# Recognizing a Helix and a Strand: A Nanobody Against a TonB C-Terminal Domain Protein

A surface that mixes charged groups, small hydrophobic side chains and exposed backbone poses an awkward problem. A binder must cover the nonpolar parts while supplying partners for the polar groups it takes away from water. The TonB C-terminal domain-containing protein from Phyllobacteriaceae presents such a surface, where a helix with an acidic beginning lies near a β-strand.

Target sequence: MKRLLLGLAFLTAAMLPAHAAETDAEFAQRLHQHLMTVRADERVIAVARDASPSNVTVEFRLDPEGKVGKPKIVHSILSQDAQKAILAALGDLPPILLNGYVAEATYQLPLRLEYTEPVPPAAPAQ

Starting nanobody: QVQLVESGGGLVQAGDSLRLSCAASGRTFSLVYMAWFRQAPGKEREFVAAIYLPLGITYYADSVRGRFTISKDNAKNTVNLRMNSLKSEDTAIYYCAAIEGSPPRRYYRPDSYDYWGQGTQVTVSS

Predicted starting complex, target first:
Amino acid sequence: MKRLLLGLAFLTAAMLPAHAAETDAEFAQRLHQHLMTVRADERVIAVARDASPSNVTVEFRLDPEGKVGKPKIVHSILSQDAQKAILAALGDLPPILLNGYVAEATYQLPLRLEYTEPVPPAAPAQ
Amino acid sequence: QVQLVESGGGLVQAGDSLRLSCAASGRTFSLVYMAWFRQAPGKEREFVAAIYLPLGITYYADSVRGRFTISKDNAKNTVNLRMNSLKSEDTAIYYCAAIEGSPPRRYYRPDSYDYWGQGTQVTVSS
């Protein structure tokens, strides 16, 4: 009984998939995609509409759960209200899945804001 | 396959600014990270800053955050380090380094880097 259970435990452990940890480059790609979703936030769309195109660099850390923490704008010509709107949207992003990745850096990430007027149905726009 | 050449080092006074450049040549399209490391006399080589080349995400050691800026000049295939508010503690040989591909080791570790420049001396007198 004990030998059979130990044998099953070893076989089960040996049969578990070996997952290589995500590399820094793979995580950088996912992090970028995650942060770029902020451009769909209505507050950020409003900034882009008023100041398109705009470039901002955001600085942030991730907490242990993958939440964006204490974001800052490093350099920008945007108004204080525009900057506050972008920071609020960044702070409201859901956590990124870390899946064992150690995200201990302070990141700076370029964010380009562009606005394109939606084409309405039966487009009366000129 | 890749050659890295640093320039811009020199003797400056505390509080000054300095700009280092790293020109990359050869098979540079395969590079994923470029970074600056520094080595003070009698100390281990330490991480300063890195850039993830495909997306422009940048990483900074805590000791230089807010003072140093790493950036990429795509037209010239160079990576620059702008160093503001220099301190005597910043005195070191500064090395440019590059990673090809997506290695499993971390961007802040010297043993992750495939290519190294010969270094440029920065001396900050007080």
């Amino acid at each position: 009984m004990k030998r059979l259970l130990l044998g099953l435990a070893f076989l089960t452990a040996a049969m578990l998939p070996a997952h290589a940890a995500e590399t820094d480059a793979e995580f950088a790609q996912r992090l970028h995609q995650h942060l770029m979703t902020v451009r769909a936030d209505e507050r950020v769309i409003a900034v882009a509409r008023d100041a398109s195109p705009s470039n901002v660099t955001v600085e942030f850390r991730l907490d242990p759960e993958g939440k964006v923490g204490k974001p800052k704008i490093v350099h920008s010509i945007l108004s204080q209200d525009a900057q506050k709107a972008i920071l609020a949207a960044l702070g409201d992003l859901p956590p990124i899945l870390l899946n064992g990745y150690v995200a201990e850096a302070t990141y700076q990430l370029p964010l380009r804001l562009e606005y394109t007027e939606p084409v309405p149905p039966a487009a009366p726009a000129q | 396959q890749v050659q890295l050449v640093e320039s811009g080092g020199g003797l400056v006074q505390a509080g000054d600014s300095l700009r280092l450049s790293c020109a990359a040549s050869g098979r540079t399209f395969s590079l994923v990270y470029m970074a600056w490391f520094r080595q003070a006399p009698g100390k281990e080589r330490e991480f300063v800053a890195a850039i993830y080349l495909p997306l422009g995400i940048t990483y900074y050691a805590d000791s230089v955050r807010g003072r140093f800026t790493i950036s990429k000049d795509n037209a010239k295939n160079t990576v620059n380090l702008r160093m503001n508010s220099l301190k005597s503690e910043d005195t070191a040989i500064y090395y440019c380094a590059a990673i090809e591909g997506s290695p499993p080791r971390r961007y802040y570790r010297p043993d992750s880097y495939d290519y190294w420049g010969q270094g440029t001396q920065v001396t900050v007198s007080s």

Nothing here is measured: all structures and binding effects are computational predictions. Numbering is sequential along each chain and follows no antibody scheme.

In the starting model, the nanobody's Y33, Y52 and L55 lie along the target helix, between D24 and H32. Binder residues 57 to 60 follow the target strand around Q108, while R106 and Y107 of the CDR3 loop meet target D24. Every substitution is made in the binder, and each design is compared with the baseline, the best sequence up to that point.

## Design 1: Y107->G

The binder with Y107->G is predicted to be a far weaker hit than the baseline. This CDR3 tyrosine rests against target D24 and hydrogen-bonds to it through the backbone. Glycine keeps the backbone group but removes the ring and adds flexibility, which may unsettle this version of the loop. No reliable bound arrangement emerges, and the baseline stands.

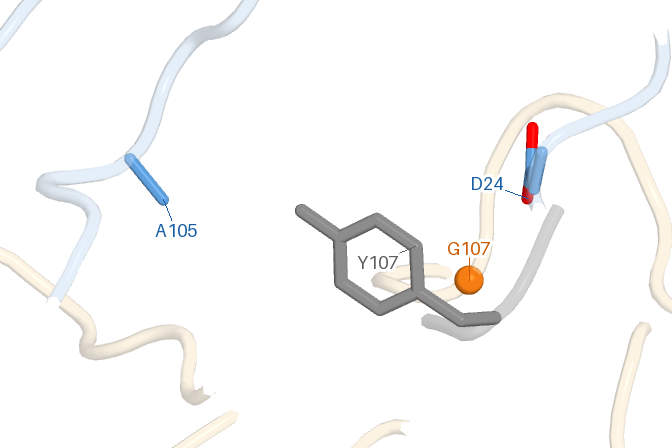
Y107->G beside target D24 and A105, with the old side chain in gray, the new in orange and target residues in blue. Dashes in these pictures mark polar contacts in a single prediction; the text goes by what most predictions agree on, which may be fewer bonds.

## Design 2: F29->S, Y33->F, G56->D and Y108->G

The set F29->S, Y33->F, G56->D and Y108->G is expected to underperform the baseline by a wide margin. In CDR1, Y33 covers target D24 and A25 and hydrogen-bonds to the D24 backbone, a bond that the phenylalanine ring cannot make. Binder G56 only grazes the target strand, and F29 and Y108 make no lasting contact. The variant cannot be placed on the target with confidence, and no single change can be blamed. None is kept.

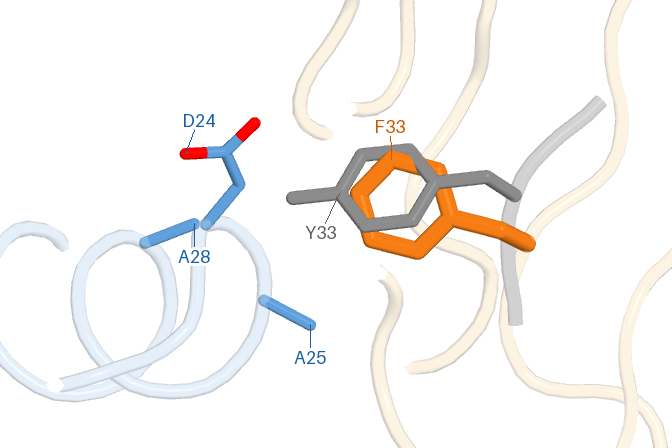
Y33->F with target D24, A25 and A28.

## Design 3: Y33->R

If Y33->R is engineered into this binder, the target is predicted to find it a much looser partner. Arginine might seem a natural match for target D24, but the tyrosine bonds to that residue's backbone and also covers A25. A flexible, charged chain is probably a poor replacement for a flat ring here. The modelled complex is unreliable, and Y33 stays.

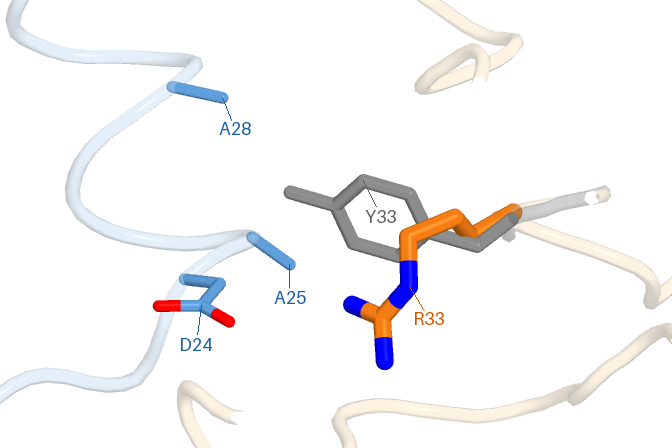
Y33->R laid onto the earlier design's pose, with target D24, A25 and A28.

## Design 4: T58->Y and Y108->V

Judged against the baseline, T58->Y with Y108->V confers diminished predicted binding. Position 58 in CDR2 keeps its backbone hydrogen bond to target Q108 and adds side-chain contact there. Binder V108 reaches target E104, and Y59 reaches A105. However, binder R106 loses its packing against target D24 and its bond to the V102 backbone. That disturbance of CDR3 may outweigh the gains, and neither substitution is kept.

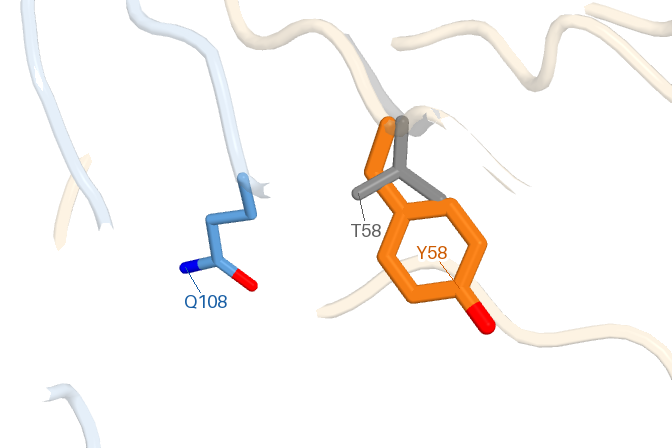
T58->Y beside target Q108.

## Design 5: Y33->F and Y108->G

With Y33->F and Y108->G, interaction with the target is predicted to be strongly disfavoured, and no dependable complex is obtained. The first substitution deletes the hydroxyl that bonds to the target D24 backbone. The second removes a ring that has no steady target contact but might support CDR3 internally. Their effects cannot be separated, and the baseline is unchanged.

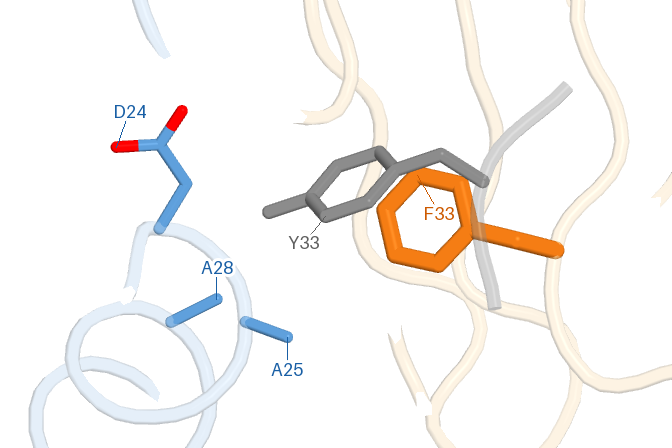
Y33->F near target D24, A25 and A28.

## Design 6: P54->E

The binder with P54->E is a stronger predicted hit than the baseline. This CDR2 proline only brushes target Q29, whereas glutamate hydrogen-bonds to it. A carboxylate is a good acceptor for a glutamine amide, which plausibly explains the gain. Binder Y59 also picks up contact with target A105. E54 enters the baseline.

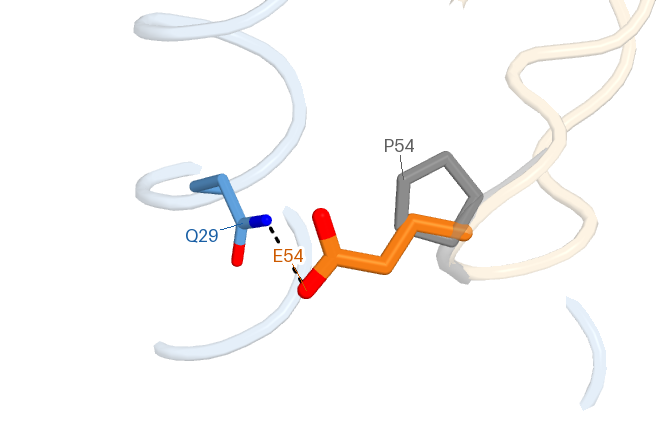
P54->E beside target Q29.

## Design 7: S102->D and Y107->G

The pair S102->D and Y107->G falls far short of the baseline in predicted binding. In CDR3, D102 touches target T23 more fully than serine does, but sits near the like charge of E26. Binder G107 keeps the backbone bond to target D24 without the ring's packing. Binder R105 gains contacts at target N99 and Y101, while R106 loses its salt bridge to D24 and its bonds to Y101 and V102. The loop seems to give up more than it recovers, and the pair is dropped.

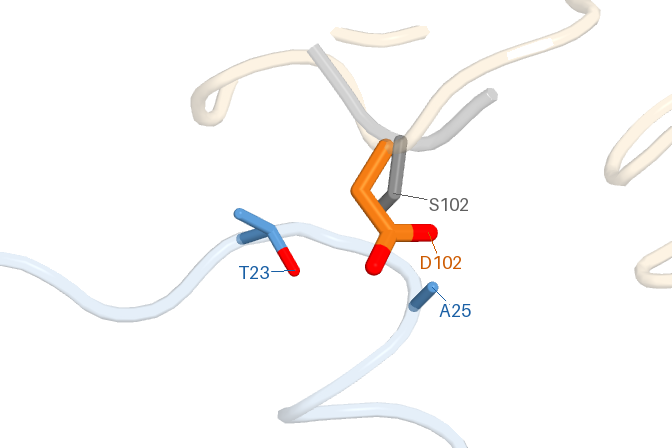
S102->D with target T23 and A25.

## Design 8: Y33->K, Y52->W, Y59->F and S102->I

Given Y33->K, Y52->W, Y59->F and S102->I, the binder is expected to become a far looser partner. Two rings facing the helix change together: Y33 becomes a flexible cation, and Y52, which spans target A25, A28 and Q29, becomes bulkier and loses its hydroxyl. Binder Y59, against target A105 and Y107, also loses a hydroxyl, and the marginal S102 turns hydrophobic. With no trustworthy complex, the cause remains unassigned. The baseline holds.

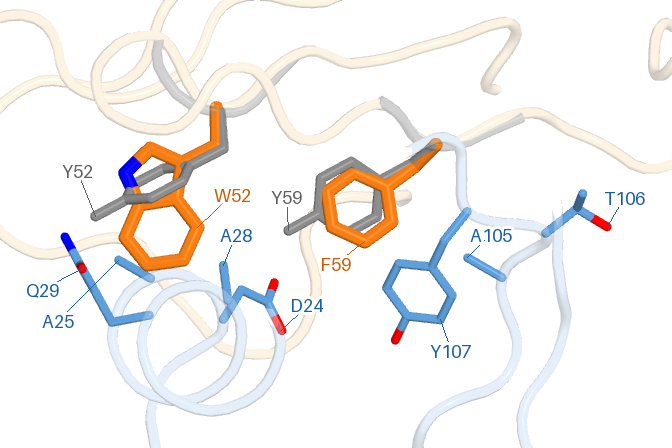
Y52->W and Y59->F laid onto the earlier design's pose, with target D24, A25, A28, Q29, A105, T106 and Y107.

## Design 9: Y107->G and Y108->L

Relative to the baseline, Y107->G with Y108->L reduces modelled binding. Binder G107 retains only the backbone bond to target D24, and L108 merely skims A105. Binder R106 trades its salt bridge with target D24 for one with E104 and loses its bond to Y101. The start of the helix appears less well held, and the pair is set aside.

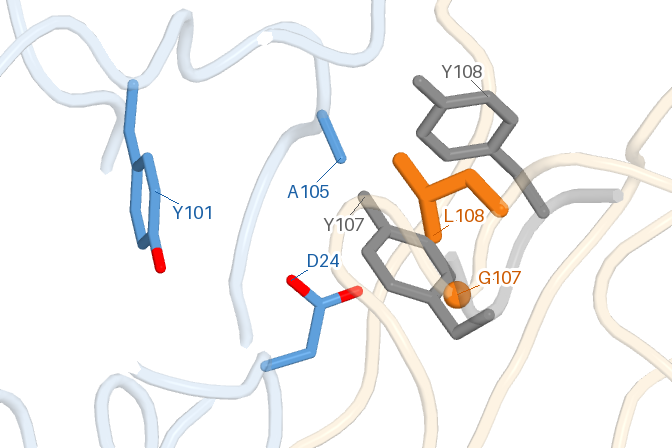
Y107->G and Y108->L with target D24, Y101 and A105.

## Design 10: Y107->G

Under Y107->G alone, now with E54 present, interaction is predicted to be heavily disfavoured. The ring that lies against target D24 is gone, and again the binder finds no convincing position. The improvement in CDR2 apparently cannot offset this loss while the rest of CDR3 is unchanged. The baseline keeps its tyrosine.

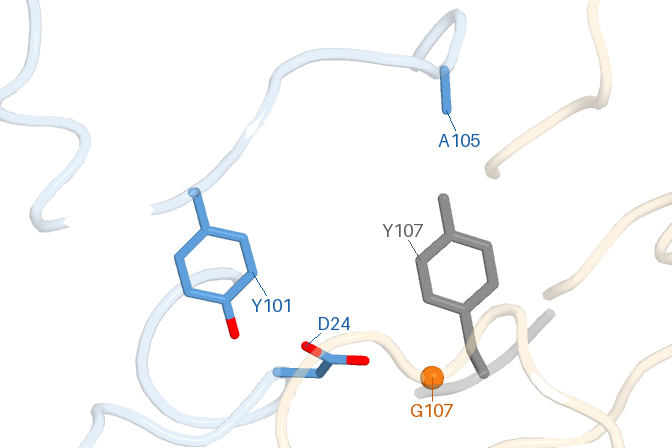
Y107->G near target D24, Y101 and A105.

## Design 11: G56->D and G101->S

The binder with G56->D and G101->S is computed to be a stronger hit than the baseline. In CDR2, aspartate turns a glancing approach to the target strand into contact with P110. In CDR3, position 101 has no steady target contact before or after. Replacing glycines can restrict loop motion, so either substitution might contribute, and the contacts alone do not explain the gain well. Both are carried forward.

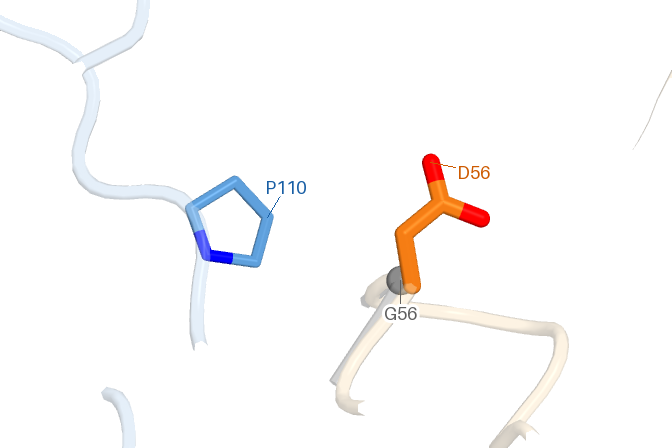
G56->D beside target P110.

## Design 12: Y33->F, S102->D, Y107->G and Y108->L

The set Y33->F, S102->D, Y107->G and Y108->L is predicted to outperform the baseline. F33 still covers target D24 and A25, though without the hydrogen bond. Binder D102 now hydrogen-bonds to target T23 and the A25 backbone, a fitting role for a carboxylate near the start of a helix, where backbone NH groups lack partners.

Binder G107 keeps its backbone bond to target D24, and L108 both bonds to that residue through its backbone and lies against it. Binder R106 loses its salt bridge to D24, but R105 gains a salt bridge and a backbone bond with target E22, and framework R65 meets target E59.

Each of these substitutions appears in an earlier, poorer design. Here they seem to let CDR3 settle differently, with leucine taking over the packing that the tyrosine supplied. D56 and S101 may also matter, so no one substitution earns the credit. All four join the baseline.

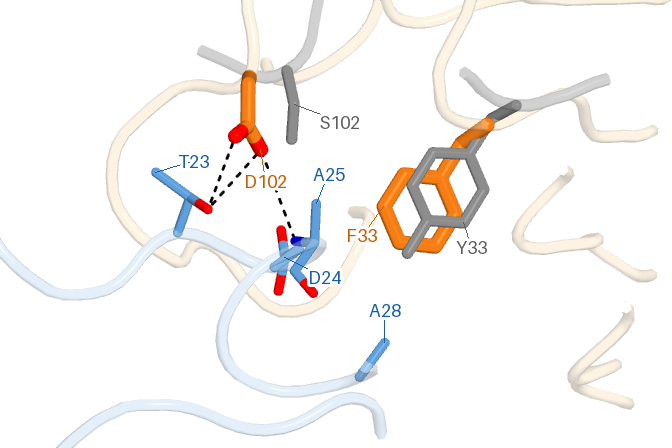
Y33->F and S102->D with target T23, D24, A25 and A28.

## Design 13: Y52->D and R106->L

If Y52->D and R106->L are introduced, the target is predicted to find the binder a much looser partner. Aspartate scarcely reaches target A25 and A28 and loses the tyrosine's bond to Q29, while L106 gives up the backbone bond to target D24. Binder L55 gains contact with A28, but E54, D102 and R105 lose hydrogen bonds to target Q29, A25 and E22, respectively. The loosening spreads across both loops, and neither change is kept.

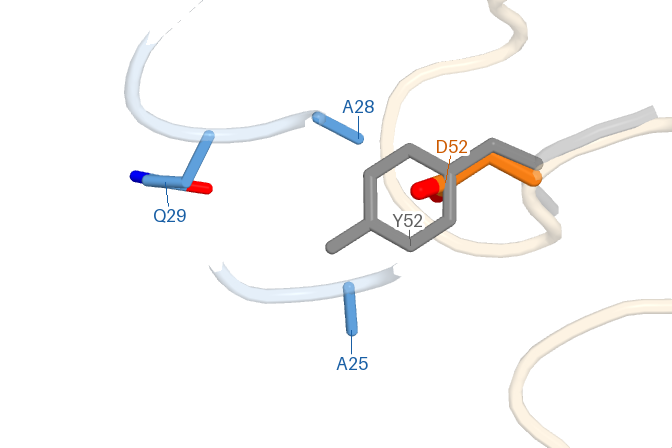
Y52->D with target A25, A28 and Q29.

## Design 14: Y52->V

Judged against the baseline, Y52->V sharply diminishes predicted binding. Valine is hydrophobic but short, and makes only faint contact with target A28. Binder I57 gains contact with target H32, yet E54 loses its bond to Q29 and R105 its packing against T23 and D24. This single substitution suggests that the tyrosine both covers the helix and helps seat other contacts. Y52 stays.

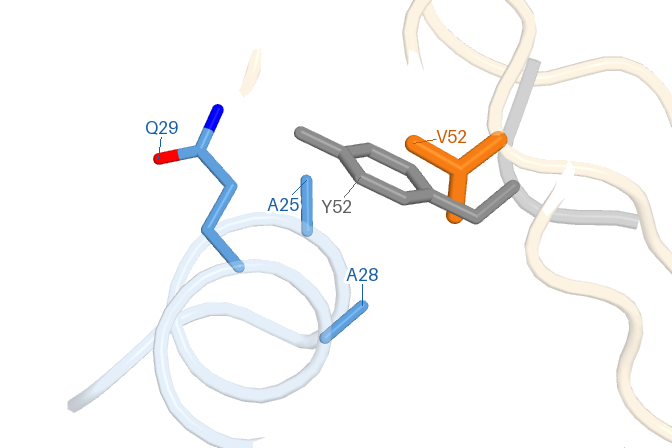
Y52->V with target A25, A28 and Q29.

## Design 15: Y52->S, L55->I, P104->M and R105->Y

With Y52->S, L55->I, P104->M and R105->Y, interaction is expected to be strongly disfavoured. Serine removes the ring from the helix, isoleucine reshapes the contact with target Q29 and H32, and methionine replaces a proline at the interface edge. Tyrosine cannot reproduce R105's salt bridge to target E22 and is unlikely to match its bonds to the backbone from L98 to Y101. No credible complex results. Losing Y52 could be enough, but the changes are not separated, and the baseline stands.

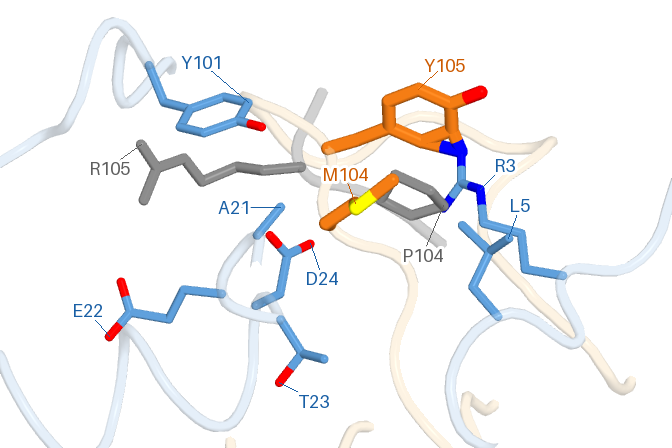
R105->Y and P104->M with target R3, L5, A21, E22, T23, D24 and Y101.

## What the target asks of a binder

The best sequence is design 12, which carries Y33->F, P54->E, G56->D, G101->S, S102->D, Y107->G and Y108->L. Its interface is modelled with confidence, and its predicted binding is far better than that of the starting nanobody.

Final nanobody: QVQLVESGGGLVQAGDSLRLSCAASGRTFSLVFMAWFRQAPGKEREFVAAIYLELDITYYADSVRGRFTISKDNAKNTVNLRMNSLKSEDTAIYYCAAIESDPPRRGLRPDSYDYWGQGTQVTVSS

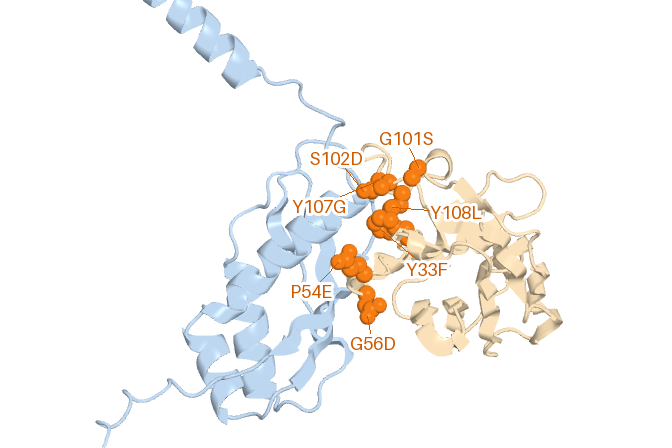
The final complex, with the target in pale blue, the binder in pale orange and side chains that differ from the start as orange spheres.

Along the target helix, the predictions favor aromatic cover: tyrosine at binder position 52 over A25, A28 and Q29, and tyrosine or phenylalanine at 33, depending on the surrounding sequence. They also favor a hydrogen-bond acceptor at 54 for target Q29. Along the strand, the model pairs the backbone of binder T58 and Y60 with target Q108 and T106, while I57 and Y59 supply nonpolar contact.

At the start of the helix, the favored CDR3 works as a unit. Aspartate at 102 bonds to target T23 and A25, arginine at 105 links target E22 to the loop from L98 to Y101, and the backbone of binder residues 106 to 108 holds target D24, with leucine at 108 lying against it.

The predictions argue against small residues at binder position 52, positive charge at 33, and removing the ring at 107 unless the rest of the loop takes over its contact with target D24.